Researcher: A tryptophan sits amid the helices that form this site on the target, the Transcription regulator TrmB N-terminal domain-containing protein. The binder is an 80-residue minibinder.

Target: MSDTPEMSDLLDAEDPRFQQVLSCVFGIKTHESRTYLTLLDHPGSTVAELADVLDRDRSNINRSLTTLIEKGLAERERRLLDSGGYIYQYTGTELPEAKSMLHDALDEWVERVHRSIDDYGEEAAS

Starting binder: SESSSSAEFEEVKSMIEQIAQNLQQYYAENPPDSEDNREKVERILENFRRLLEALQNGDIEEAKRYLELIKEDFSELLDA

Modeller: That is target W109, flanked by the binder's first and third helices. Every structure and outcome here is computed, not measured.

Researcher: Binder E29 hydrogen-bonds to target T30, and binder S75 grazes target H103 and L106. Does E29F+S75F make the binder stickier?

Modeller: No, it is predicted to be less sticky. F75 packs against H103 and L106, but F29 has no steady contact and binder L77 loses target V21. Those losses may outweigh the new packing, and the starting design remains the current lead.

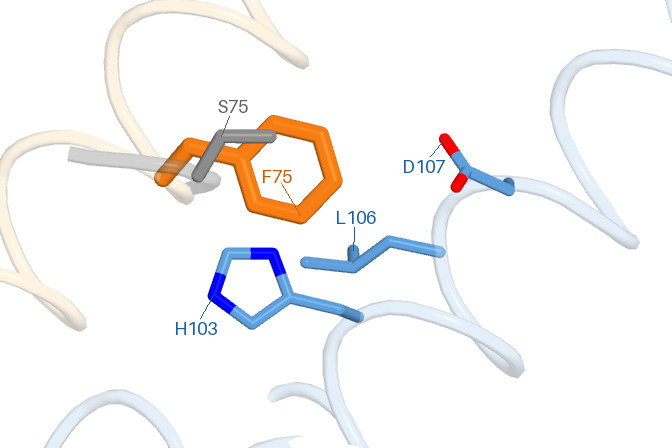
S75F beside target H103, L106 and D107, with the old side chain gray, the new one orange and target residues blue. These views use one predicted model apiece and draw its polar contacts as dashes; the text counts only contacts that most of the models share.

Researcher: In the third helix, I60 touches target I117, and F74 touches target C24 and L106. Does I60V+F74W bind more tightly than the current lead?

Modeller: No, predicted binding is weaker. V60 keeps I117, while W74 trades C24 for V25. Binder E8 and E11 lose their salt bridges to target R112, so perhaps the larger ring shifts the binder.

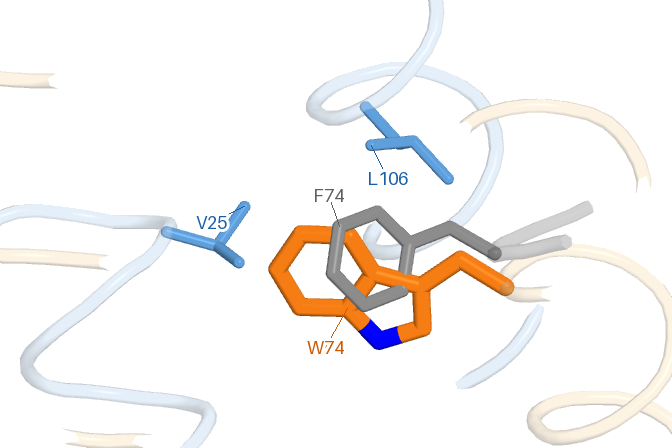
F74W with target V25 and L106, the old binder overlaid on the new pose.

Researcher: In the first helix, E11 pairs with target R112 and L23 rests on target C24. Should E11W+L23A keep, gain or lose binding?

Modeller: It is expected to keep it. W11 lies against R112 and A23 still reaches C24. Packing may make up for the lost salt bridge, but the current lead stays.

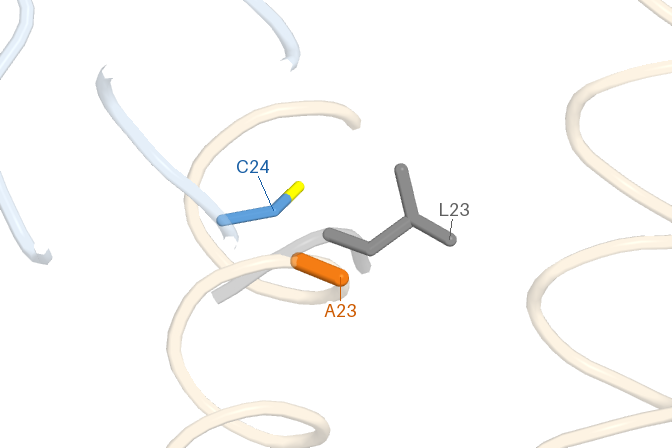
L23A beside target C24.

Researcher: Binder I19 contacts target C24 and W109, while K64 lies against target H114 and forms a salt bridge with D118. Will the target be bound less tightly after I19P+K64Y?

Modeller: No, more tightly in the prediction, and this mutant becomes the current lead. P19 keeps both contacts. Y64 covers H114 and I117 and hydrogen-bonds to D118. Binder M15's backbone now hydrogen-bonds to W109, possibly because proline, lacking an amide hydrogen, frees a carbonyl one turn earlier. The R112 salt bridges disappear. Neither replacement can take the credit alone.

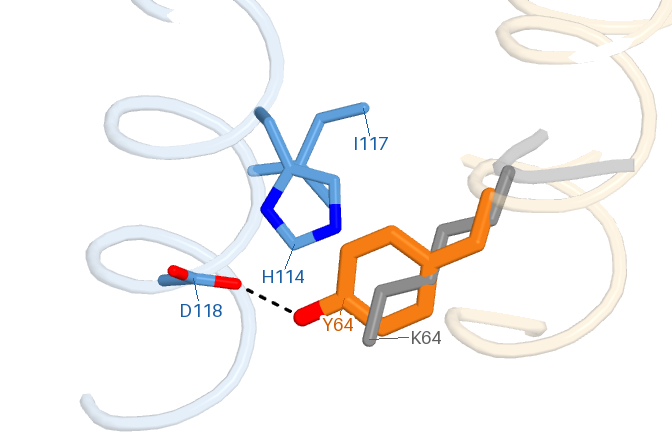
K64Y with target H114, I117 and D118.

Researcher: N37, in the second helix, skims target P16, R17 and Q20, and F74 sits on target C24 and L106. Does N37Y+F74A tighten or loosen the complex?

Modeller: Neither, the modelled complex is about as tight. Y37 packs against those same neighbours, while A74 keeps only L106. A gain could be offsetting a loss, and neither replacement is kept.

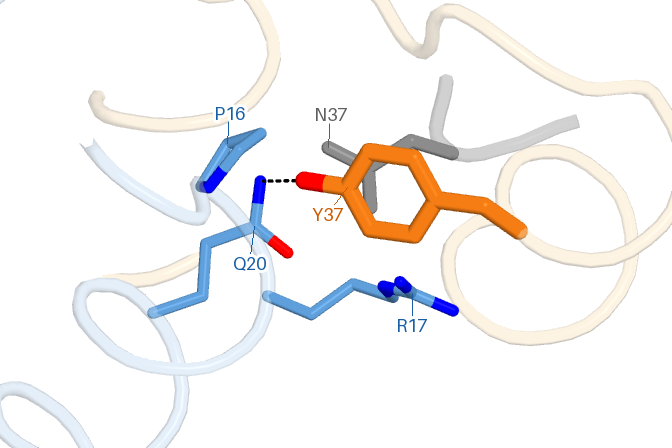
N37Y with target P16, R17 and Q20.

Researcher: Binder E8 now touches target Y120 and the like-charged E123, and P19 touches target C24 and W109. Does E8F+P19D make the binder stickier?

Modeller: No, the prediction is far less sticky. F8 lies on target S116, D19 hardly reaches C24 or W109, and M15 loses its bond to W109. Binder L55 also leaves target Y120. A carboxylate probably suits the largely nonpolar patch at W109 poorly, though F8 may contribute.

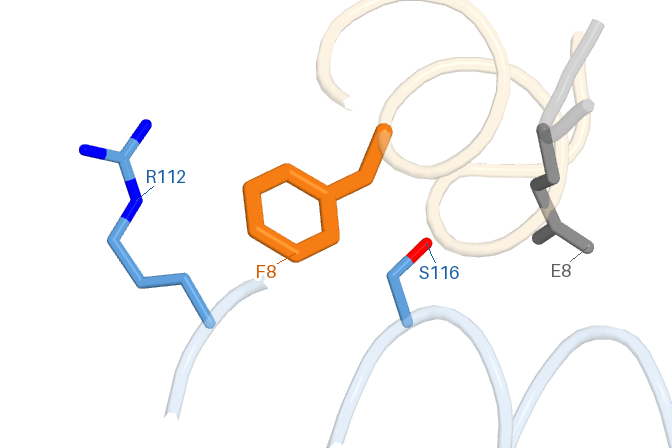
E8F with target R112 and S116, the old binder overlaid on the new pose.

Researcher: E8 lies by target Y120 and E123, and Y64 spans target H114, I117 and D118. Does E8T+Y64V bind more tightly?

Modeller: No, computed binding is essentially unchanged. T8 keeps Y120 and V64 keeps H114. Either the tyrosine's other contacts matter little, or removing the charge repulsion at E123 compensates.

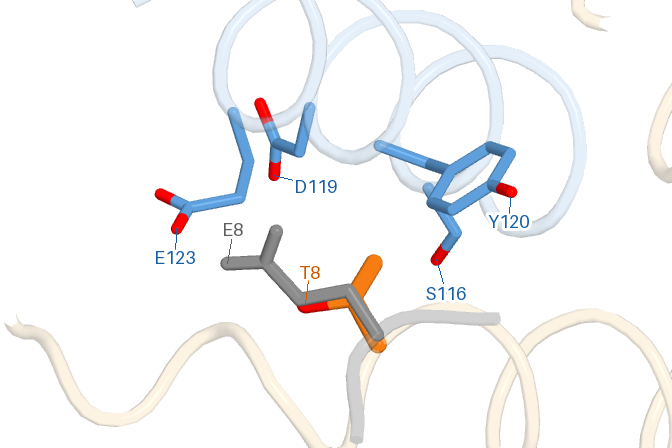
E8T with target S116, D119, Y120 and E123.

Researcher: Binder L67 nestles among target W109, V110, V113 and H114, and E8 is still near target E123. Would E8K+L67W keep, gain or lose binding?

Modeller: It is expected to lose a great deal. K8 touches target D119, Y120 and E123. W67 swaps H114 for I117, while binder L55 and A63 lose I117 and binder I70 loses W109. The bulky ring seems to crowd out its neighbours.

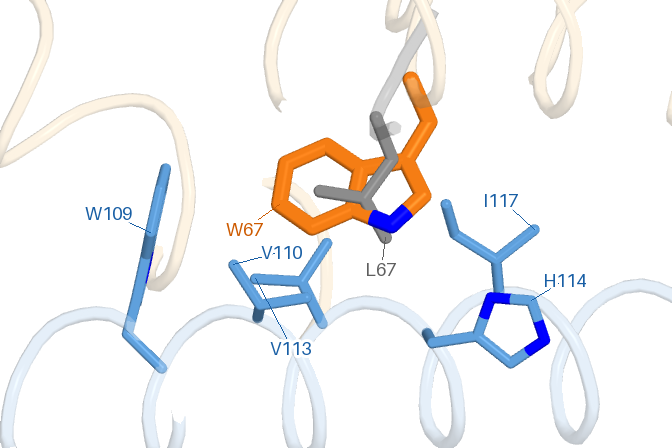
L67W among target W109, V110, V113, H114 and I117.

Researcher: E29 bonds to target T30, and A63 touches target I117. Will the target be held less tightly after E29D+A63M?

Modeller: No, about as tightly in the model. The shorter D29 loses T30, so that bond alone may not explain the E29F+S75F result. M63 keeps I117, but binder L55 loses it, suggesting that methionine only redistributes the packing.

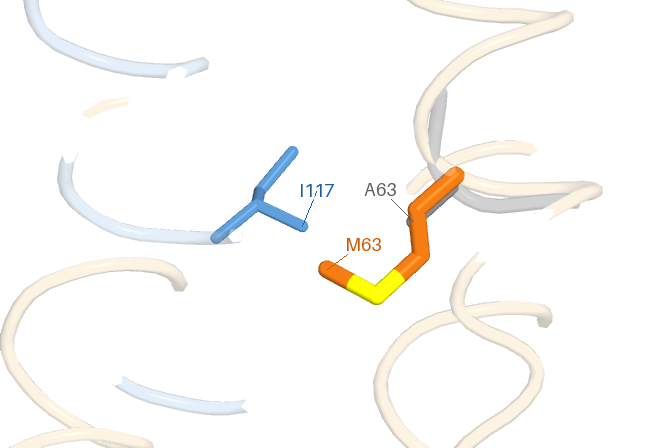
A63M beside target I117.

Researcher: Binder L55 packs against target I117 and Y120, its backbone also bonding to Y120, while E8 neighbours target Y120 and E123. Does E8K+L55N tighten or loosen the complex?

Modeller: Neither, by the prediction. K8 touches E123 and N55 has no steady contact, while binder N22 and F48 pick up target C24. Since E8K is tolerated here, L67W is the likelier cause of the large loss with E8K+L67W.

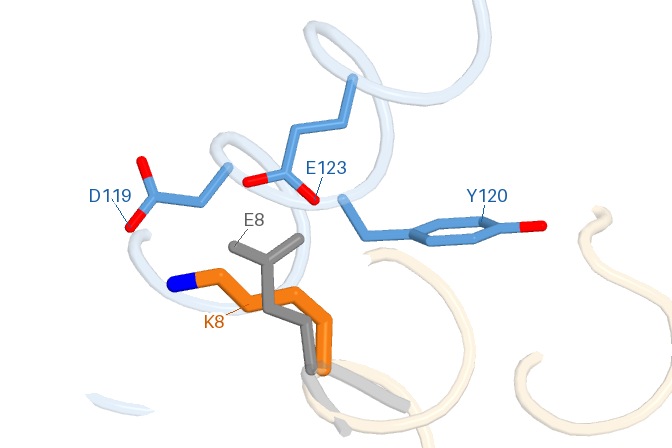
E8K with target D119, Y120 and E123.

Researcher: P19 rests on target C24 and W109, and K71 on target V110. Does P19N+K71E make the binder stickier?

Modeller: No, it is predicted to be about equally sticky. N19 hydrogen-bonds to W109 and the C24 backbone, perhaps making up for M15's lost bond. E71 keeps V110 but sits near acidic target D107, and the R112 salt bridges return. Asparagine is close to aspartate in size, which points to charge as D19's problem.

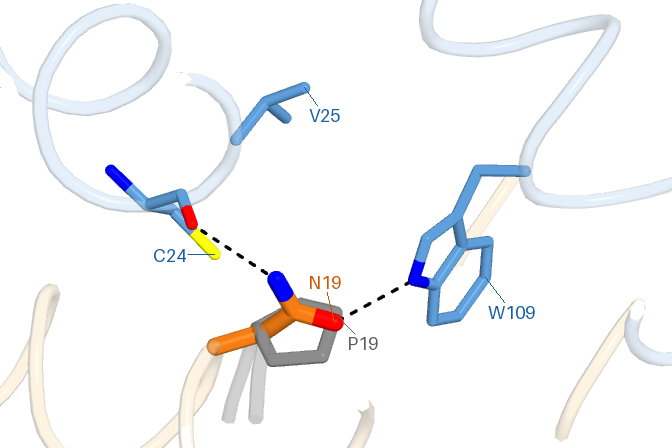
P19N with target C24, V25 and W109.

Researcher: Binder I16 contacts target V113, as does L67, which also meets W109, V110 and H114. Does I16Q+L67Q bind more tightly?

Modeller: No, predicted binding is much weaker. Q16 only brushes W109 and V113, and Q67 loses V110. Polar amides probably pay to shed water on this hydrophobic surface and get little back. Their separate shares are unknown.

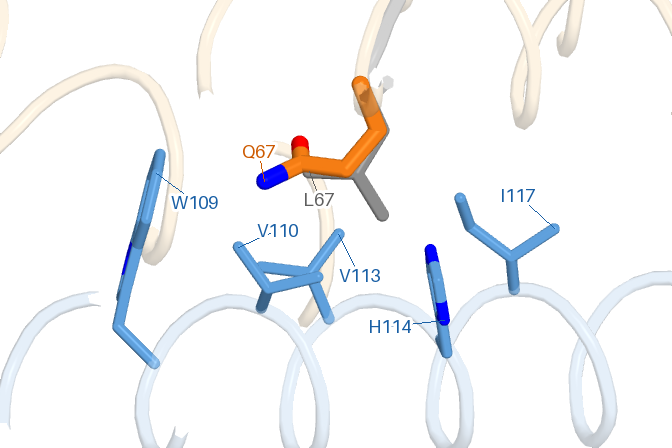
L67Q among target W109, V110, V113, H114 and I117.

Researcher: Y64 meets target H114, I117 and D118, and the terminal A80 touches target R17. Should Y64N+A80L keep, gain or lose binding?

Modeller: It is expected to keep it. N64 hydrogen-bonds to H114 and D118 and still touches I117, while L80 stays on R17. Position 64 apparently needs no aromatic ring. The current lead is still I19P+K64Y.

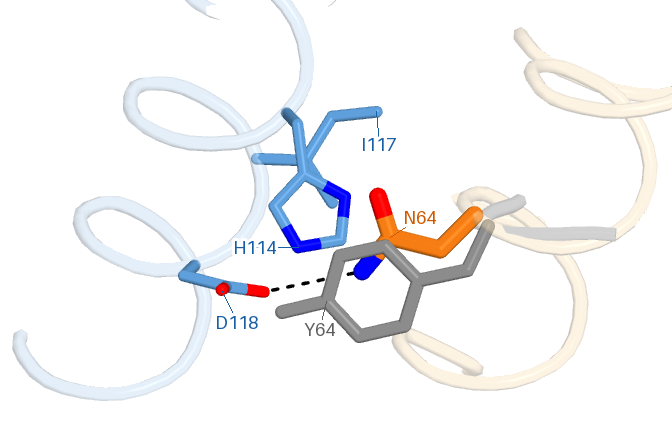
Y64N with target H114, I117 and D118.

Researcher: N37 lightly touches target P16, R17 and Q20, and G58, in a binder loop, has no steady contact. Will the target be bound less tightly after N37Q+G58A?

Modeller: No, more tightly in the model, so both join the current lead. Q37 just grazes P16, and A58 just grazes target Y120. These contacts do not explain the gain. Alanine might stiffen the loop, but that is conjecture.

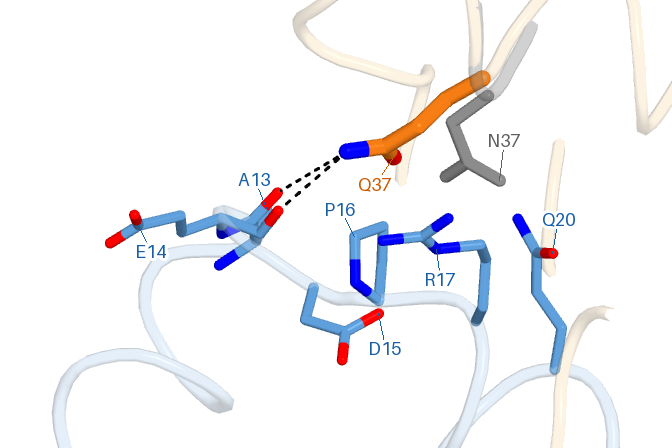
N37Q near target A13, E14, D15, P16, R17 and Q20.

Researcher: Binder L51 brushes target I117, and D79 hydrogen-bonds to target H103. Does L51Q+D79R tighten or loosen the complex?

Modeller: It loosens the modelled complex, so both are dropped. Q51 makes only glancing contact with target V113 and I117, and R79 has no steady partner. The lost H103 bond or an amide beside hydrophobic residues could each be responsible.

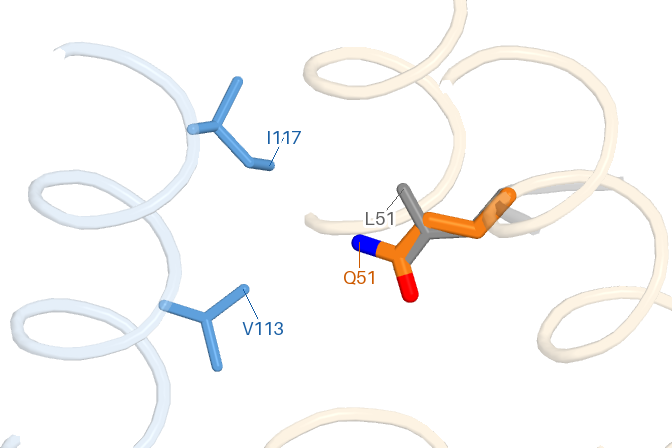
L51Q with target V113 and I117.

Researcher: Binder S1 grazes target E123, and F74 lies on target C24 and L106. Does S1H+F74I make the binder stickier?

Modeller: Yes, it is predicted to be stickier and becomes the current lead. H1 has no steady contact, while I74 packs against target V21 and L106. Binder P19 regains target C24, and binder Q37 and V41 reach target R17 and Q20. A compact hydrophobe may let the helices settle closer, though S1H is not ruled out.

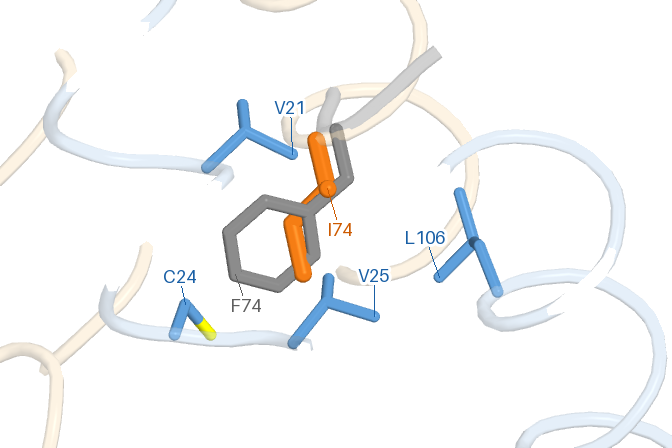
F74I with target V21, C24, V25 and L106.

Researcher: Which design comes out best overall?

Modeller: That one, carrying S1H+I19P+N37Q+G58A+K64Y+F74I. It is predicted to bind far better than the start, with a confidently modelled interface.

Final binder: HESSSSAEFEEVKSMIEQPAQNLQQYYAENPPDSEDQREKVERILENFRRLLEALQNADIEEAYRYLELIKEDISELLDA

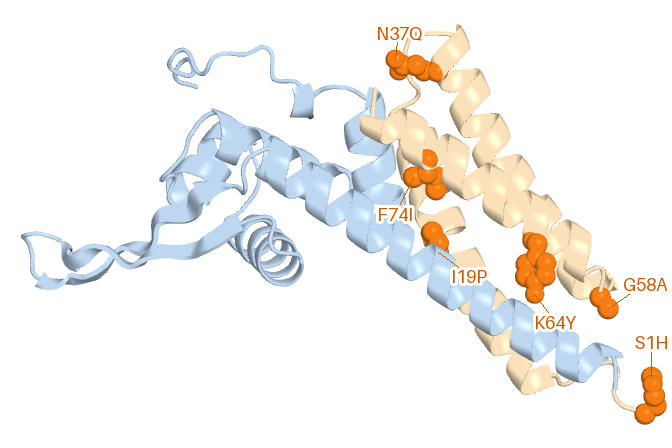
The final complex, target pale blue and binder pale orange, with side chains that differ from the start as orange spheres.

Researcher: What does this target want from a binder?

Modeller: Since replacements come in pairs, rules for single positions are inferences. The predictions favor hydrophobic side chains of moderate size along target L106, W109, V110 and V113: leucine at binder 67, isoleucine at 16 and isoleucine at 74. Beside target W109, binder 19 suits a small, uncharged residue that permits a hydrogen bond to the tryptophan, directly as with asparagine or through the nearby backbone as with proline.

Binder 64 accepts tyrosine, asparagine or valine against target H114. The predictions also favor keeping binder L51 near target I117, and D79 bonded to target H103. Glutamine at 37 and alanine at 58 help as a pair, for unclear reasons, while salt bridges to target R112 appear dispensable. The predictions argue against tryptophan at binder 67 or 74, a negative charge at 19, and polar amides facing target V113.